Mutations in a nanobody against a Flavobacteriaceae DUF1320 protein

The starting design is a nanobody (VHH) modelled against a mostly helical face of a DUF1320 domain-containing protein from Flavobacteriaceae. All structures and effects on binding described here come from computation, not measurement.

Target sequence: MAINFQFITKDDLETRVFEQFIDESEQEDIEATEAIEKQAIALVKSKLRKRFDVGIIFSDAPYEGRDLIIWAITGIVTYRLVRRNAARKVPSDFVKEYDEVKEWLNAVRDGKENPELPLPEEVEQKLVNWGNSTNQDLYNY

Starting nanobody: QVQLQESGGGLVQAGGSLRLSCAASGSTSGIGSMGWYRQAPGKQREFVAISGTILINYAGSVKGRFTISRDNAKNTVYLQMNSLEPEDTAVYYCNVFKSSTFYWGQGTQVTVSA

Predicted complex (target, then binder):
Amino acid sequence: MAINFQFITKDDLETRVFEQFIDESEQEDIEATEAIEKQAIALVKSKLRKRFDVGIIFSDAPYEGRDLIIWAITGIVTYRLVRRNAARKVPSDFVKEYDEVKEWLNAVRDGKENPELPLPEEVEQKLVNWGNSTNQDLYNY
Amino acid sequence: QVQLQESGGGLVQAGGSLRLSCAASGSTSGIGSMGWYRQAPGKQREFVAISGTILINYAGSVKGRFTISRDNAKNTVYLQMNSLEPEDTAVYYCNVFKSSTFYWGQGTQVTVSA
């Protein structure tokens, strides 16, 4: 059975970590993994939607910051997969990565960094406002 | 406060290699992600590579040619750049994320001649 990710790929998750914590032959593990990614996407959307176009962010469209979003999603997914399958405590490095990703997303939400992510349509329309004949370099913003 | 010092930039012919280093000093406990960005003249700064505690990722344009690594004992992040192309010409910036704060180096110039 093949896992159908919505955004990341199997290659985005390291093979050893994936095999260690997921048995791909079992349908329940496949469904749980797909749900974990869906939850991670929802979390990132909730953090970024006020500043960025989350529809484009999670599309197949290319944009400069896409690999940073992949890094963030894989950090959340990896943590939750390990947590789901851990008999005891989650290893501290996975917890640290998850916390780092959450803090990173909060900082981006709060405007402390401005990664190159797709902007909302309203901002894009201001940048291409043709009706402003004084425009080009003066009014493309 | 974290202070960052990049080194290793320079002029290299296409196909060549460079290794960038960035040493973090000051209040370095609790450093999270470390990474590299670059900015070519007239363009916006773009992501190159990032290393969290476990996971690494690269911009698609450098994947397979560039390798990020860290020495946590020295609080230093490296960027090994192989098979350099003229399009890689830019100022390369080190980035560190610690305690909800982004720290940036002053940058080091990389120039790749045809």

Residues are numbered sequentially along each chain, not by an antibody scheme. CDR2 supplies much of the interface. Its I50 rests on target L68 and W71, its T53, I54 and L55 form backbone hydrogen bonds to target E97, and its N57 bonds to the backbone of target D67. In CDR1, S33 also touches W71, while F97 and F102 of CDR3 cover target W104 and A107. The framework sets F47 against target D67 and L68, and leaves E46 near the like charge of target E64. Each round mutates the working design, the best nanobody so far, and is judged against it.

Round 1 tests N57S, which is predicted to impair binding severely. The asparagine bonds to the target's D67 backbone and leans on W71, whereas the serine variant has no reliable pose. Serine may be too short to make both contacts.

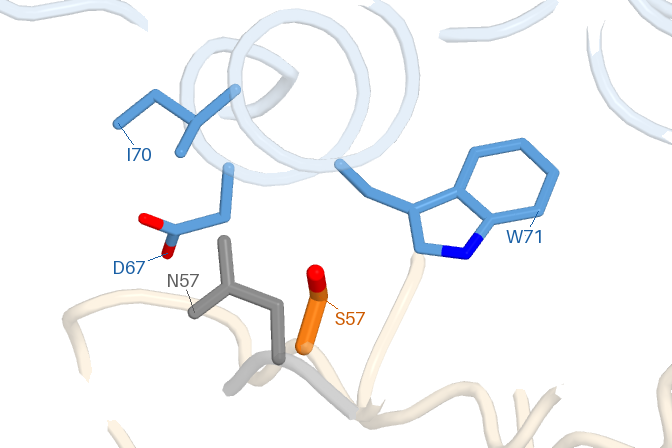
N57S beside target D67, I70 and W71, with the old side chain gray, the new one orange and target residues blue. Here and below, any dashes link polar atoms that lie close in one sampled model; the discussion ignores those that don't recur across predictions.

In round 2, S100G sends computed binding sharply down. Serine and glycine at this CDR3 position both only graze target E103, A107 and K112, so the contacts do not explain the loss. Added loop flexibility is one possibility.

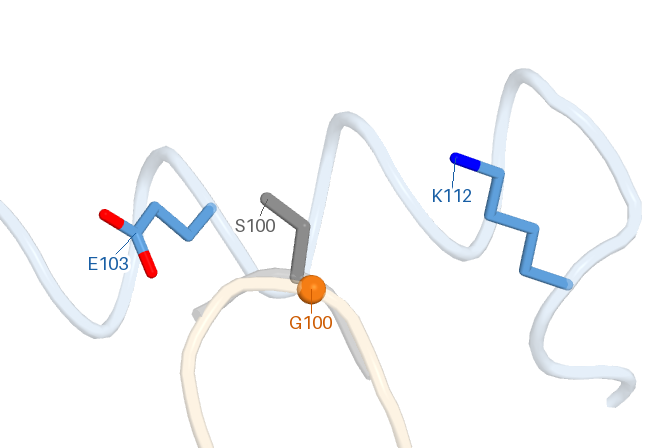
S100G with target E103 and K112.

Round 3 introduces N57P, which is far inferior by the score. No dependable pose replaces the contacts with target D67 and W71. Proline lacks the side-chain amide and restricts the backbone, and either could matter.

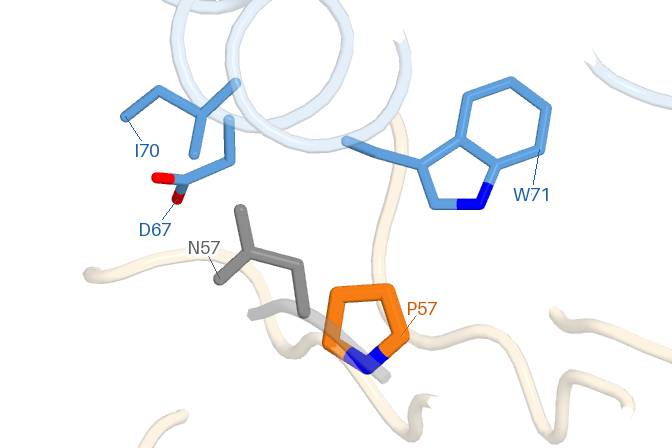
N57P with target D67, I70 and W71.

A59K, in round 4, is predicted to impair binding. The lysine lies against target D67, which alanine hardly reaches, and binder S33 and N57 gain hydrogen bonds to target E100 and T74, respectively. However, S33 leaves target W71, binder I50 leaves target L68, and binder T53 loses its backbone bond to E100. These losses apparently outweigh the gains.

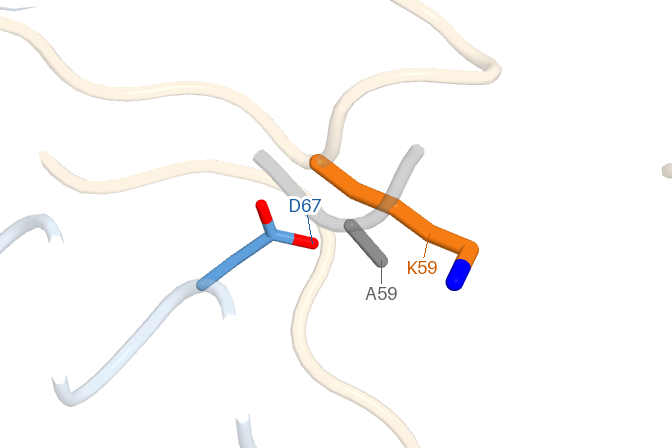
A59K with target D67.

With N57F in round 5, computed binding falls steeply. The variant cannot be placed with confidence, and a phenyl ring cannot supply the hydrogen bond to target D67. Small, cyclic and aromatic replacements all fare badly, suggesting that the site needs asparagine's size and polarity together.

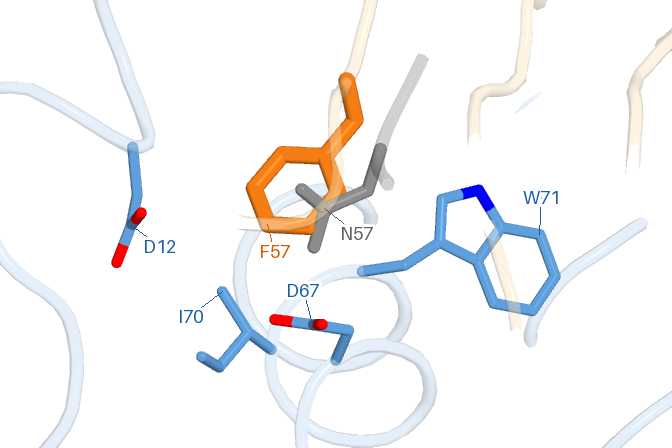
N57F with target D12, D67, I70 and W71.

Round 6 tries I50D, and the variant is far inferior by the score. Isoleucine covers target L68 and W71, while aspartate yields no trustworthy pose. A short, negative side chain probably suits neither this nonpolar patch nor the adjacent target D67.

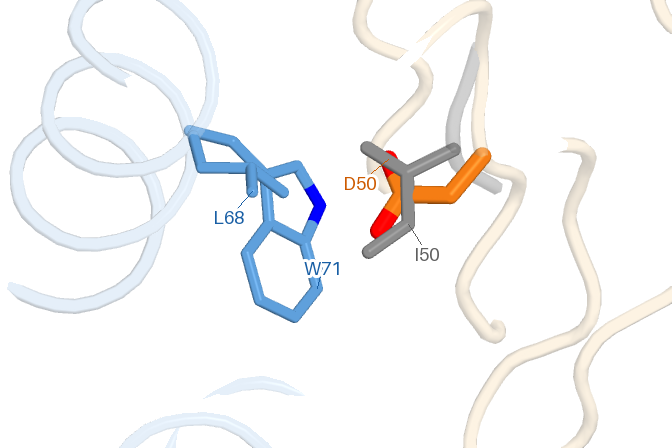
I50D laid onto the earlier design's pose, with target L68 and W71.

S33G, in round 7, is predicted to impair binding greatly. Serine sits against target W71, and with glycine the placement of the nanobody becomes uncertain. Removing the side chain may both sacrifice that contact and loosen CDR1.

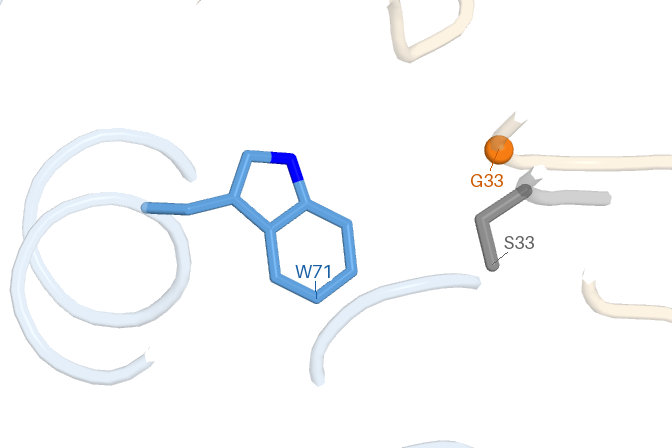
S33G with target W71.

Round 8 combines S33A/I54M/Y58F, and computed binding drops markedly. Binder A33 still touches target W71, and F58, like the tyrosine, only brushes target D67. Binder M54 keeps the contacts with target D93, F94 and E97 and also reaches F18. Nothing here accounts for the drop, and no single mutation can be blamed.

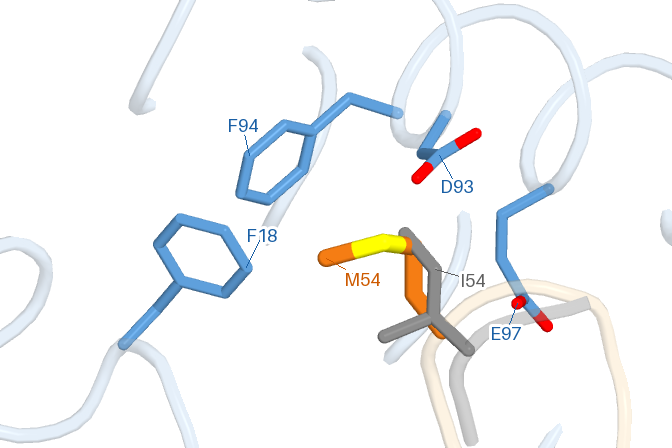
I54M with target F18, D93, F94 and E97.

Round 9 tests I50R, which is predicted to improve binding and becomes the working design. Arginine gives up target L68 but stays against W71 and forms a salt bridge with D67. The nanobody shifts, so that its Y37 hydrogen-bonds to D67 and its R45 pairs with target E64, while its E46 moves away from that like charge. Binder Q44 and F47 lose contact with target E116 and L68, respectively. A better charge match to this acidic surface plausibly explains the gain, with arginine's long stem preserving some nonpolar contact.

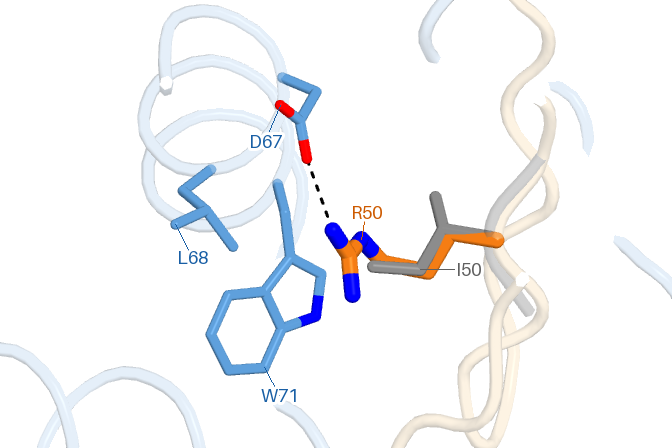
I50R with target D67, L68 and W71, the old binder laid onto the new pose.

In round 10, G30S/R50I/I56S leaves computed binding about level, so the R50 design is retained. Binder position 30 has no lasting contact either way. The restored I50 trades the salt bridge for target L68, and the pose shifts, undoing the new Y37 and R45 interactions. Binder I56 had lain along target E14, T15 and R16, with a backbone bond to E14, whereas S56 only skims W71. The two arrangements appear comparable in these sequences.

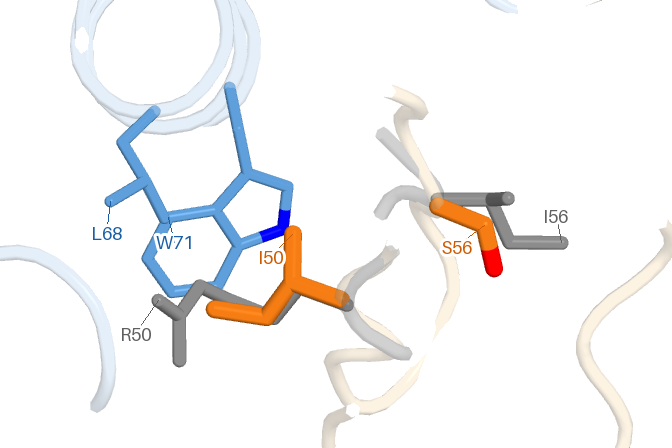
R50I and I56S with target L68 and W71, the old binder laid onto the new pose.

Round 11 introduces S33P, which is superior by the score and is carried forward with R50. Proline keeps the contact with target W71, while binder T53 gains a hydrogen bond to target K96 and binder F97 settles against target E103. The ring may steady CDR1 and offer the tryptophan a nonpolar surface, which would also fit the poor result with glycine.

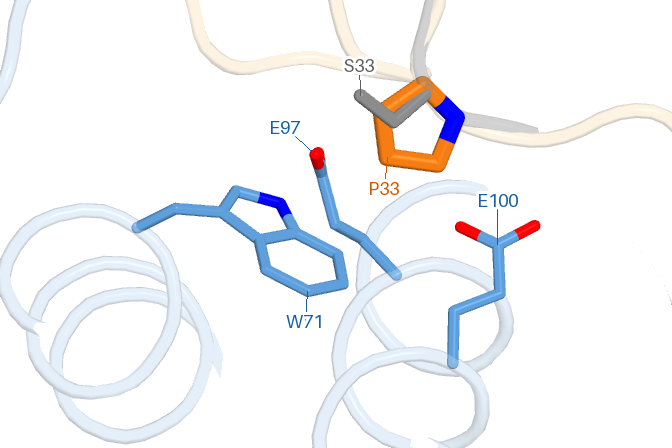
S33P with target W71, E97 and E100.

R50I/I56A/N57Y, in round 12, is predicted to impair binding heavily. It alters the residues that provide the salt bridge to target D67, the contacts along target E14 to R16, and a hydrogen bond that in the working pose goes to the backbone of target D12. No credible pose emerges. Earlier replacements of N57 make the tyrosine a likely cause, although it is not isolated.

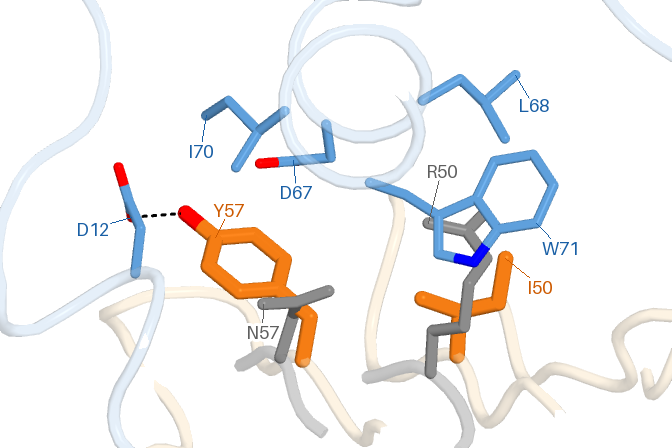
N57Y and R50I with target D12, D67, L68, I70 and W71.

Round 13 applies I56V/N57P/F97I, and computed binding goes far down. Binder I56 and N57 had engaged the target around E14 and D12, and F97 had covered target E100, E103 and W104. The variant's pose is too uncertain to compare. N57P, already damaging alone, may be enough to explain the result.

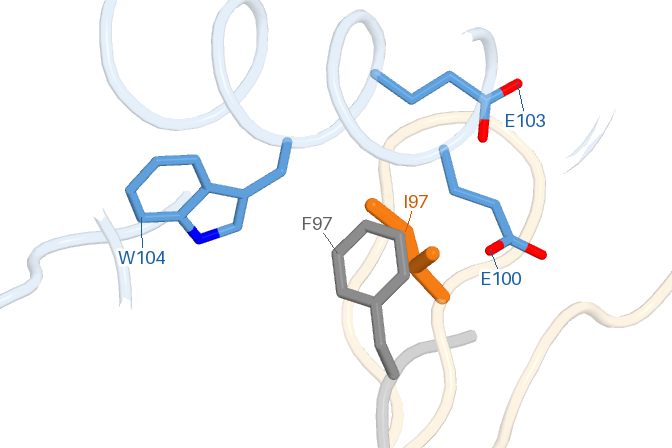
F97I with target E100, E103 and W104.

Round 14 combines R50I/G52S/F97L, and computed binding goes up, giving a new working design that retains P33. Where glycine scarcely met the target, S52 rests on target W71 and hydrogen-bonds to both W71 and E97. Binder I50 returns to target L68 at the cost of its salt bridge, and binder L97 keeps target E103 and W104 but not E100. As the pose shifts, binder P33 reaches E100 and Q44 regains target E116. Binder E46 again approaches target E64, and binder Y37 and I31 lose their bonds to target D67 and K96. The serine hydroxyl is an appealing explanation, since it can both accept and donate hydrogen bonds, but the gain belongs to the three mutations together.

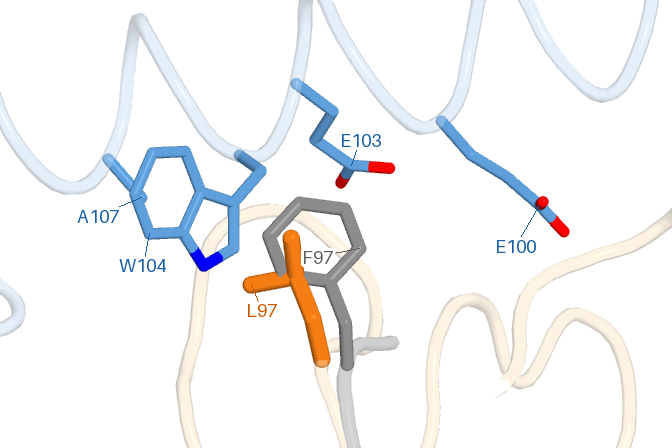
F97L with target E100, E103, W104 and A107, the old binder laid onto the new pose.

G32D, in round 15, is far inferior by the score. The glycine lies just within reach of target E100, and the aspartate variant finds no reliable pose. Repulsion between the carboxylates, or a lack of room beside binder P33, could be responsible.

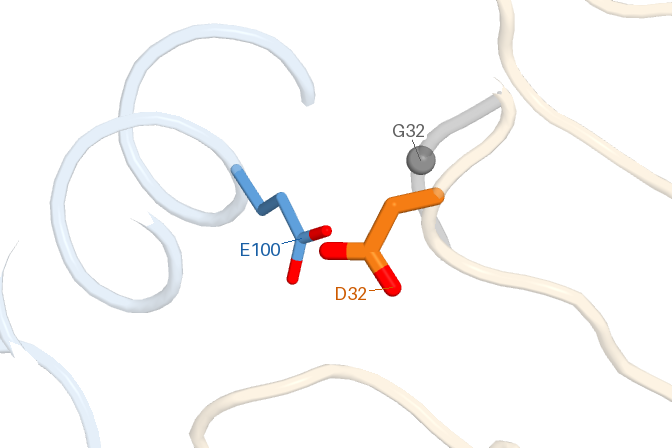
G32D laid onto the earlier design's pose, with target E100.

Round 16 tests F102Y, which is predicted to impair binding substantially. Phenylalanine nestles among target W104, A107, K112 and E113, but tyrosine keeps only a glancing contact with E113. Binder S100 also loses a hydrogen bond to target E103, and binder I50 parts from target L68. The site seems unable to accommodate the added hydroxyl.

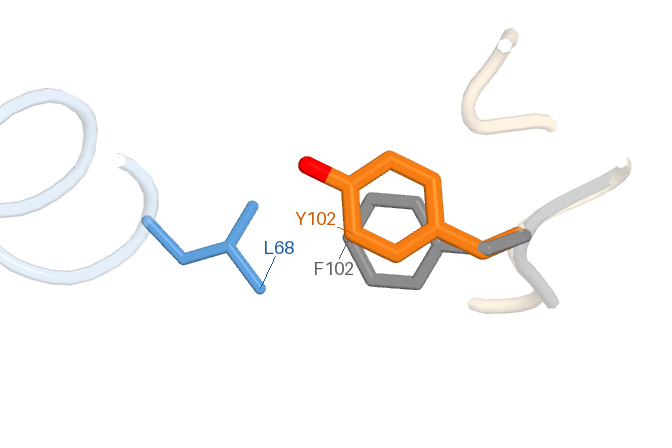
F102Y with target L68, the old binder laid onto the new pose.

With A59E in round 17, computed binding declines sharply. Alanine lightly touches target D67, whereas glutamate holds no steady contact, perhaps because the two acids repel. The nanobody moves, gaining bonds from its Y37 and N57 to target D67 and D12, but losing the contacts of its P33 and Q44 with target E100 and E116. Since lysine is also unfavorable here, size may matter as well as charge.

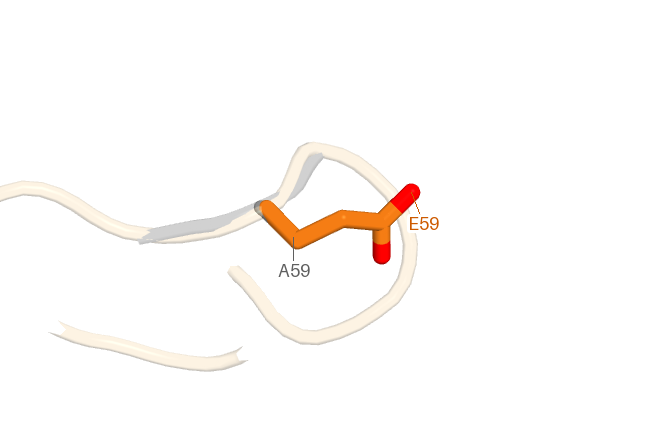
A59E, the old binder laid onto the new pose, with no target residue near enough to draw.

The best design overall comes from round 14 and is far superior to the start by the score, with a confidently predicted interface. Its net mutations are S33P/G52S/F97L, as position 50 has returned to isoleucine.

Final nanobody: QVQLQESGGGLVQAGGSLRLSCAASGSTSGIGPMGWYRQAPGKQREFVAISSTILINYAGSVKGRFTISRDNAKNTVYLQMNSLEPEDTAVYYCNVLKSSTFYWGQGTQVTVSA

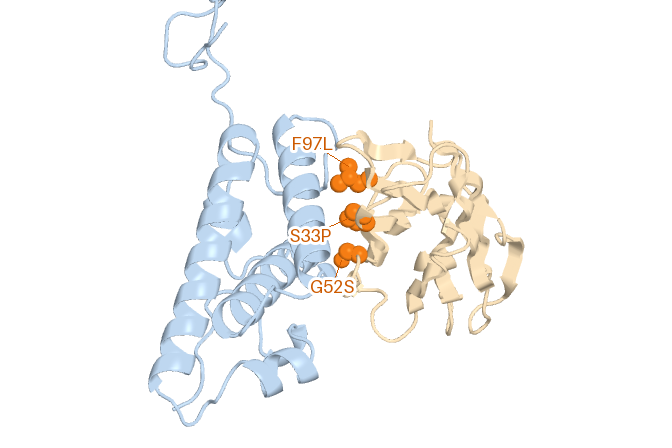
The final complex, with the target pale blue, the binder pale orange and the side chains changed by S33P/G52S/F97L as orange spheres.

The predictions favor a binder that surrounds target W71 with nonpolar side chains and offers hydrogen bonds to the nearby acids. Binder P33, I50 and L55 provide the nonpolar cover, S52 adds a small hydroxyl that bonds to W71 and target E97, and the backbone of binder T53 and I54 also engages E97. Arginine is a workable alternative at binder position 50, in a shifted pose, while position 57 favors asparagine over every replacement tried. Around target W104, the preferred CDR3 has leucine or phenylalanine at 97, serine at 100 and phenylalanine at 102. The changes to avoid in the binder are acidic side chains at 32, 50 and 59, lysine at 59, glycine at 33 or 100, and tyrosine at 102.